The target is an adhesin from Pseudomonas.

Target sequence: MSLPYPEPPRENAPDLESTDQAVKIWISAITNPITPVRGATVERFPIADLLDAQNNVVKSGGTFTLVSPLPKPPNVTVQTQPGTAMNGYVKVENVQANITVVCRFTPHSPYSHLTGTYTLNIQPR

Starting minibinder sequence: QSLEEIGLEFHKKQLAILKKKLQKAQDIYYSKKSISPAERKELMNAALEIARVQRRILRYKKALQ

The two are predicted to dock like this:
Amino acid sequence: MSLPYPEPPRENAPDLESTDQAVKIWISAITNPITPVRGATVERFPIADLLDAQNNVVKSGGTFTLVSPLPKPPNVTVQTQPGTAMNGYVKVENVQANITVVCRFTPHSPYSHLTGTYTLNIQPR
Amino acid sequence: QSLEEIGLEFHKKQLAILKKKLQKAQDIYYSKKSISPAERKELMNAALEIARVQRRILRYKKALQ
């Protein structure tokens, strides 16, 4: 594909997996707030990455869980996407009022201390 | 300008483009009460692509320290 300016050299894609220890978590973020029409179902797909000191990905598994609101509203779903280890799924059905959903990714051992959070701020219009 | 600086600037521009595309798609999709399986896949793939570009940016930034 041609660009309006010279395309820079690329590293090999996909990203290489690290053999070093993870030292931090990174959670993808998308713009907040979102403004769906009232009554909409909102779905989002957070991505968690464990990173070594050079910011290379360390493969691990883990779990996305709901932090707030608690107790969990019946219209809110937070889970790890089926068939993935580190991809999240957040759903809020029939949104009628402002809601902020906070979820946390907790890696499996030995990285369970490297947690990250994802915040979805919904302001229906 | 080093190859790492060129790569960082390119991926920052790509990230901005992807975020704008995603925002436009979300504005259209969230004007509906529900989205189709194809639209859901599009949003999921956009999230994955943005995450990949963000990771590359982090690696370029580290390499430039």

All structures and effects on binding described here come from computational prediction, not from laboratory measurement.

## Step 1: Arg55

The first mutation changes the binder's arginine 55 to histidine. In the second helix, this arginine forms salt bridges with the target's Asp15 and Asp49. The substitution is predicted to be damaging, and the starting design is retained. The variant cannot be placed reliably on the target. Histidine is shorter and mostly uncharged at neutral pH, so it is probably a poor partner for these acidic residues.

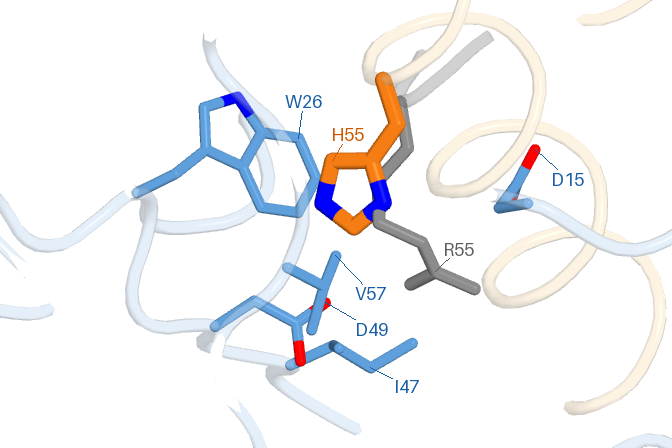
Arginine 55 to histidine, with the old side chain in gray, the new one in orange and target residues, including Asp15 and Asp49, in blue. In every panel, a dashed line is a polar contact in that particular model; the discussion ignores those that don't recur across predictions.

## Step 2: Leu3

Early in the binder's first helix, a residue with no consistent target contact is changed from leucine 3 to isoleucine. The predicted effect is neutral, and the mutation is not kept. Isoleucine makes no lasting contact either, so exchanging these similar side chains presumably matters little to the interface.

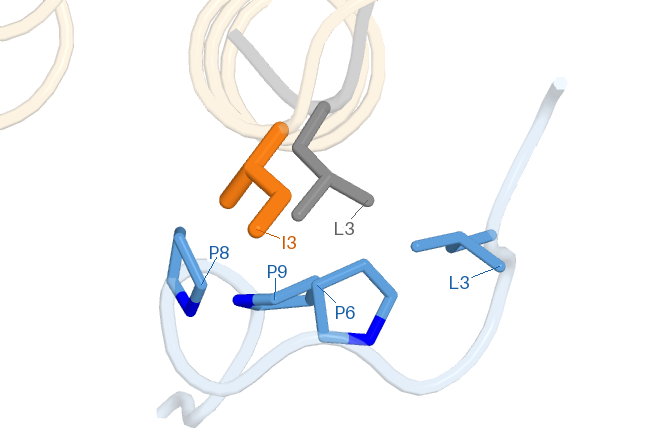
Leucine 3 to isoleucine, shown with the target's Pro6, Pro8 and Pro9.

## Step 3: Leu43

This step converts leucine 43 to glutamate in the binder's second helix, where the leucine only grazes the target's Phe45. Glutamate is predicted to be tolerated without benefit and is not adopted. It forms a salt bridge with the target's Arg44, but the binder shifts and its Phe10 loses contact with the target's Pro8. The gain and the loss may cancel.

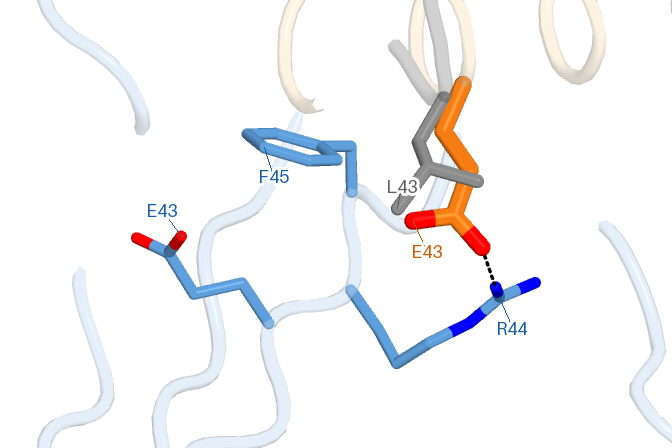
Leucine 43 to glutamate, beside the target's Glu43, Arg44 and Phe45.

## Step 4: Gln26

In the binder's first helix, the mutation is glutamine 26 to methionine. The glutamine makes only marginal contact with the target's Ile30 and Arg44. This change is predicted to be highly advantageous, and the variant becomes the best design so far.

Methionine rests against the target's Ile34 and Arg44, plausibly because its flexible, nonpolar chain suits both the isoleucine and the hydrocarbon stem of the arginine. Other contacts rearrange and may contribute. The binder's Lys33 and Arg55 now reach the target's Gly39 and Val57, respectively, while its Tyr30 gives up a hydrogen bond to the target's Arg44.

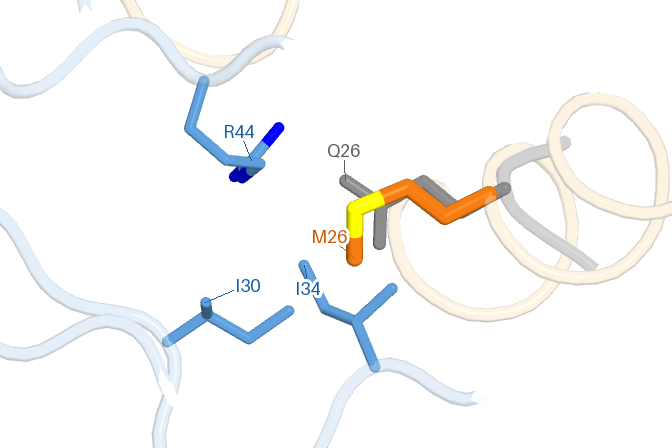
Glutamine 26 to methionine, with the target's Ile30, Ile34 and Arg44.

## Step 5: Ala51

Next, the binder's alanine 51 is changed to proline. The alanine lies within the second helix, against the target's Ile47. Severe damage to binding is predicted, so alanine stays. No dependable binding arrangement emerges for the variant. Proline lacks the backbone hydrogen that a helix needs, and it probably distorts a segment that presents many of the contacting residues.

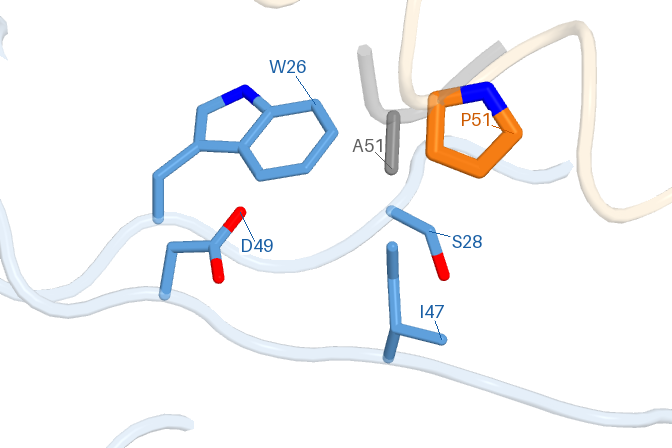
Alanine 51 to proline, near the target's Trp26, Ile47 and Asp49.

## Step 6: Tyr30

Changing the binder's tyrosine 30 to phenylalanine removes a hydroxyl group near the end of the first helix. In the best design so far, the tyrosine lies against the target's Pro36 and Val42 and hydrogen-bonds to the backbone of Glu43, while its own backbone pairs with that of the target's Val37. The mutation is predicted to be strongly damaging and is discarded.

Phenylalanine keeps the backbone pairing and touches the target's Ile34 and Pro36, but the contacts with Val42 and Glu43 disappear. The binder's Met26 also parts from the target's Ile34. The hydroxyl therefore seems to hold the ring in a position that packing alone cannot maintain.

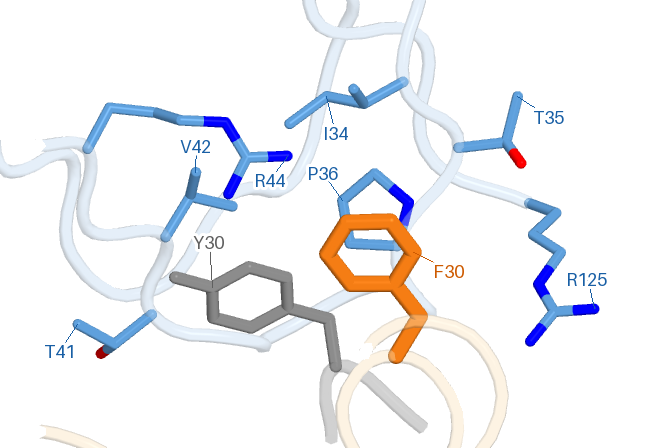
Tyrosine 30 to phenylalanine, among the target's Ile34, Pro36, Val42 and Arg44.

## Step 7: Ala47

The mutation of alanine 47 to glutamate replaces a small side chain in the binder's second helix that sits against the target's Phe45. The prediction marks it as damaging, and it is set aside.

Glutamate still touches the target's Phe45, hydrogen-bonds to its backbone and forms a salt bridge with Arg44. However, the binder's Met26 loses its hold on the target's Ile34 and Arg44. The larger side chain apparently makes its own contacts at the expense of more useful ones.

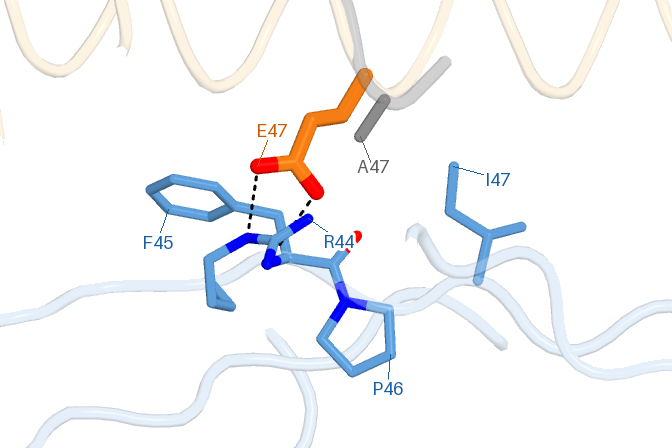
Alanine 47 to glutamate, with the target's Arg44, Phe45 and Ile47.

## Step 8: Phe10

In the first helix, the binder's phenylalanine 10 is changed to tryptophan. The original ring contacts the target's Pro8. Predicted binding is essentially unchanged, and phenylalanine is retained.

The larger ring spreads across the target's Leu3 and Tyr5 through Pro8, with a hydrogen bond to the backbone of Pro6. Elsewhere, the binder's Arg56 gains a salt bridge with the target's Glu7, while Met26 loses the target's Ile34. That loss may offset the gains, or this terminal stretch of the target may offer little reward for extra contact.

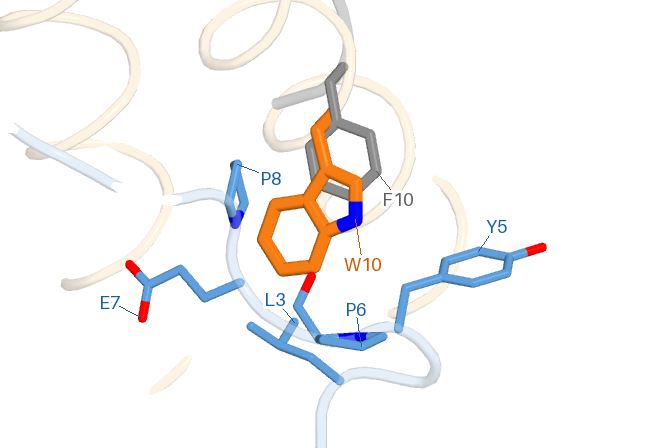
Phenylalanine 10 to tryptophan, along the target's Leu3, Tyr5, Pro6, Glu7 and Pro8.

## Step 9: Phe10

The same binder residue, still resting on the target's Pro8, is now changed from phenylalanine 10 to tyrosine. This mutation is predicted to be tolerated but no better, and it is not carried forward. Tyrosine preserves the proline contact and adds nothing new. Aromatic rings commonly stack against proline, and each ring examined here appears to do so adequately.

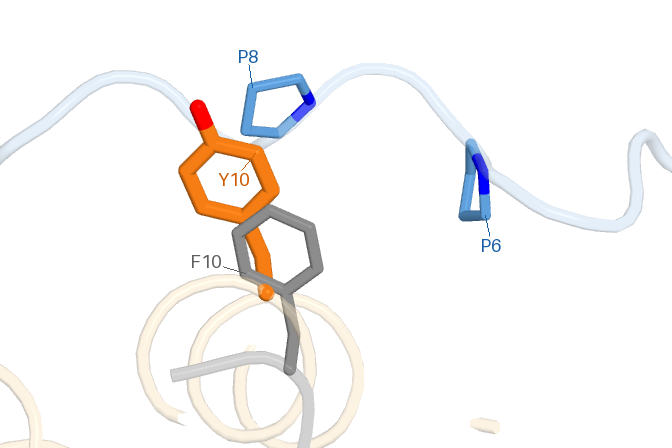
Phenylalanine 10 to tyrosine, next to the target's Pro6 and Pro8.

## Step 10: Tyr30

Here the binder's tyrosine 30 is changed to methionine, replacing the residue that contacts the target's Pro36 and Val42 and bonds to the backbone at Val37 and Glu43. The result is predicted to be severely damaging, and tyrosine remains. The variant has no well-defined position on the target. Together with the phenylalanine result, this suggests that hydrophobicity is insufficient and that the site needs a rigid ring carrying a hydrogen-bonding tip.

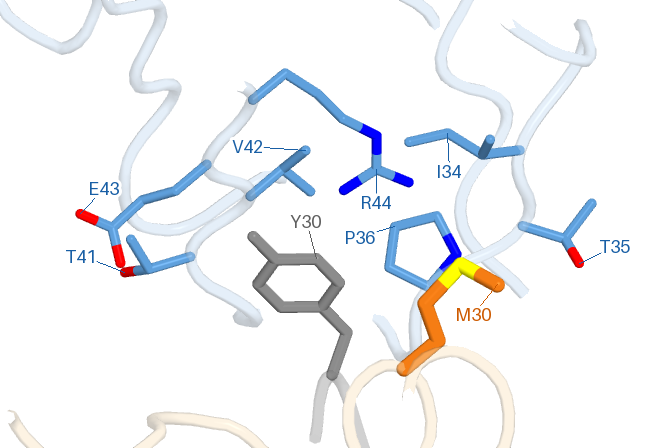
Tyrosine 30 to methionine, with the target's Ile34, Pro36, Val42 and Glu43.

## Step 11: Ala47

The binder's alanine 47, which lies against the target's Phe45, is changed to leucine. A large loss is predicted, and the mutation is rejected.

Despite its size, leucine only brushes the target's Arg44 and Phe45. The binder moves, separating its Phe10 from the target's Pro8 and its Met26 from the target's Ile34. Its Tyr30 also trades the bond to the target's Glu43 backbone for one to Arg44. Since both a charged and a nonpolar replacement are predicted to be damaging, limited space is the likely constraint.

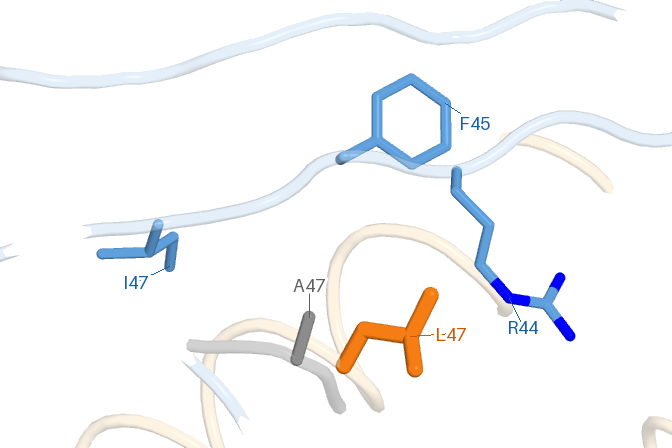
Alanine 47 to leucine, beside the target's Arg44, Phe45 and Ile47.

## Step 12: Met44

This step changes methionine 44 to glutamate, at another position in the binder's second helix that contacts the target's Phe45. The model predicts no appreciable effect, so methionine is kept. Glutamate maintains the contact, perhaps laying its hydrocarbon portion against the ring while its charge remains exposed to water.

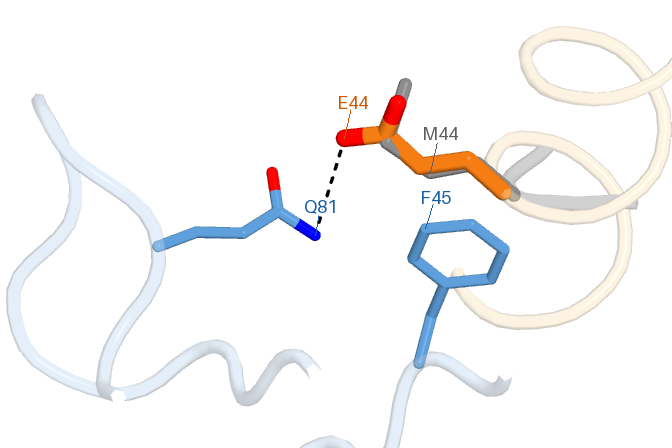
Methionine 44 to glutamate, with the target's Phe45 and Gln81.

## Step 13: Arg56

The next mutation is arginine 56 to tyrosine in the binder's second helix. In the best design so far, the arginine has only a glancing contact with the target's Glu11. Tyrosine is predicted to be advantageous and is carried forward with Met26. It makes a similarly faint contact, now with the target's Asp15, so the contacts do not explain the improvement.

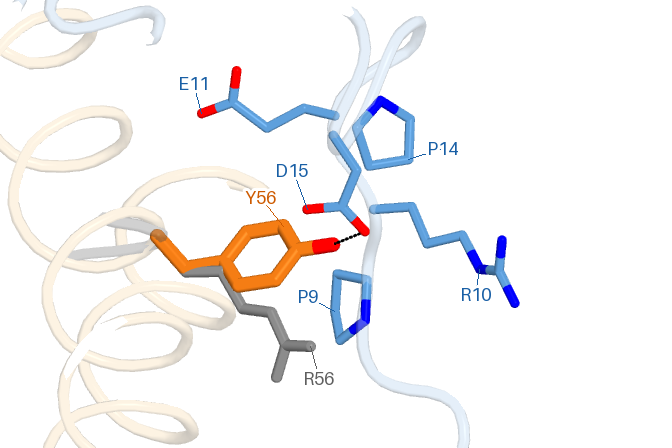
Arginine 56 to tyrosine, near the target's Glu11, Pro14 and Asp15.

## Step 14: Gln23

In the binder's first helix, glutamine 23 is changed to glutamate. The glutamine has no persistent partner on the target. With a neutral predicted outcome, the mutation is left out. Glutamate touches and hydrogen-bonds to the target's Thr31, and the binder's Arg52 reaches the target's Pro8. If the new bond is exposed, it may offer little over bonding to water.

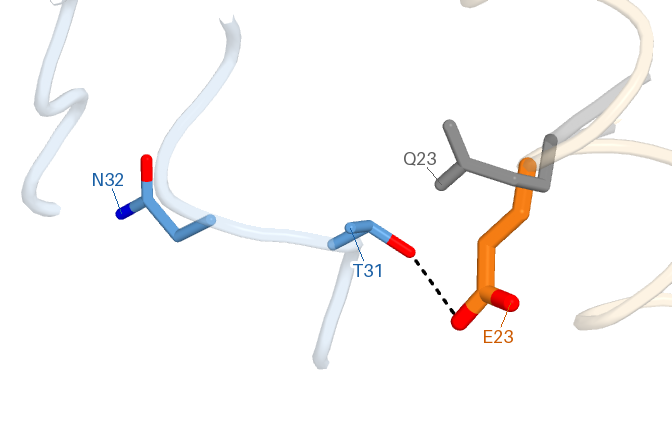
Glutamine 23 to glutamate, with the target's Thr31 and Asn32.

## Step 15: Met26

The binder's methionine 26 is changed to glutamate, replacing the side chain that lies against the target's Ile34 and Arg44. The mutation is predicted to be advantageous, giving a new best design so far with Glu26 and Tyr56.

Glutamate preserves the contact with the target's Ile34 and forms a salt bridge with Arg44. The binder's Tyr30 and Met44 also gain contacts with the target's Thr41 and Gln81, respectively, and its Ser31 hydrogen-bonds to the target's Arg125. Methionine and glutamate both engage this site more closely than the original glutamine, and a complementary charge probably gives glutamate its further advantage.

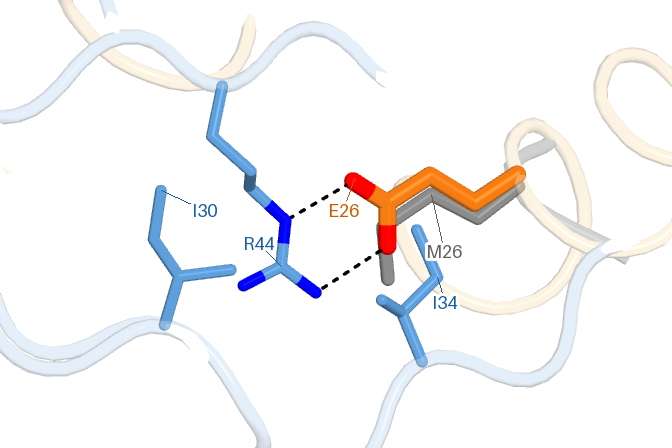
Methionine 26 to glutamate, with the target's Ile30, Ile34 and Arg44.

## Step 16: Leu48

In the binder's second helix, leucine 48 is changed to glutamate. The leucine rests on the target's Ile47. The change is predicted to be tolerated, with no gain, and leucine is retained. Glutamate keeps this contact, suggesting that a fully nonpolar side chain is unnecessary. Some contacts elsewhere lapse without evident cost, including the salt bridge between the binder's Arg59 and the target's Asp15.

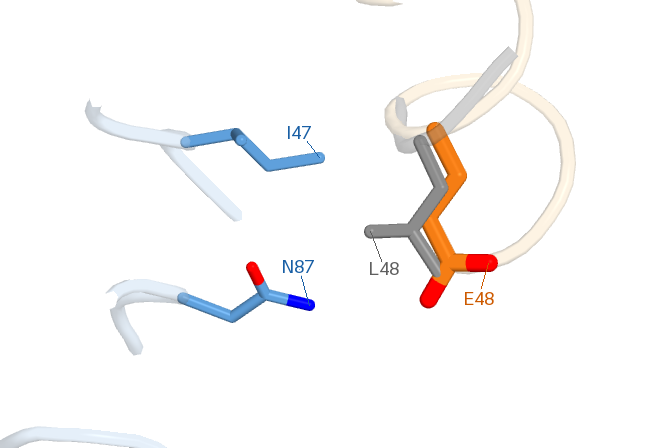
Leucine 48 to glutamate, beside the target's Ile47 and Asn87.

## What the predictions favor

The best design overall carries Glu26, reached by way of methionine, and Tyr56. It is predicted to bind much better than the starting design, with a confidently modelled interface.

Final sequence: QSLEEIGLEFHKKQLAILKKKLQKAEDIYYSKKSISPAERKELMNAALEIARVQRYILRYKKALQ

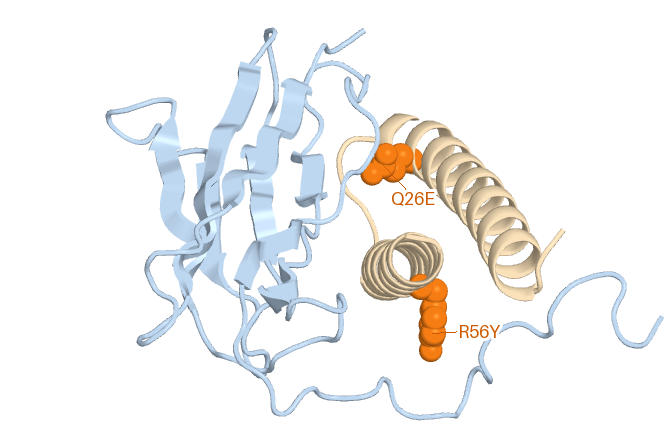
The final complex, with the target in pale blue, the binder in pale orange and the side chains that differ from the start as orange spheres.

On the binder's first helix, the predictions favor tyrosine at position 30, with its ring against the target's Pro36 and Val42 and a hydrogen bond to the Glu43 backbone. Position 26 does best with glutamate, which can both touch the target's Ile34 and pair with Arg44. Position 10 accepts any of the aromatic residues tried against the target's Pro8.

On the second helix, they favor a long, positively charged arginine at position 55, facing the target's Asp15 and Asp49, and small alanines at positions 47 and 51, against the target's Phe45 and Ile47. Tyrosine is preferred at position 56 for reasons that remain unclear, while positions 43, 44 and 48 tolerate glutamate.

The changes to avoid, according to these predictions, are removal of the hydroxyl at binder position 30, bulk at 47, proline at 51 and histidine at 55. New contacts alone are a poor guide. A salt bridge to the target's Arg44 accompanies a predicted gain from position 26, no change from position 43 and a loss from position 47, so its value appears to depend on leaving the rest of the interface in place.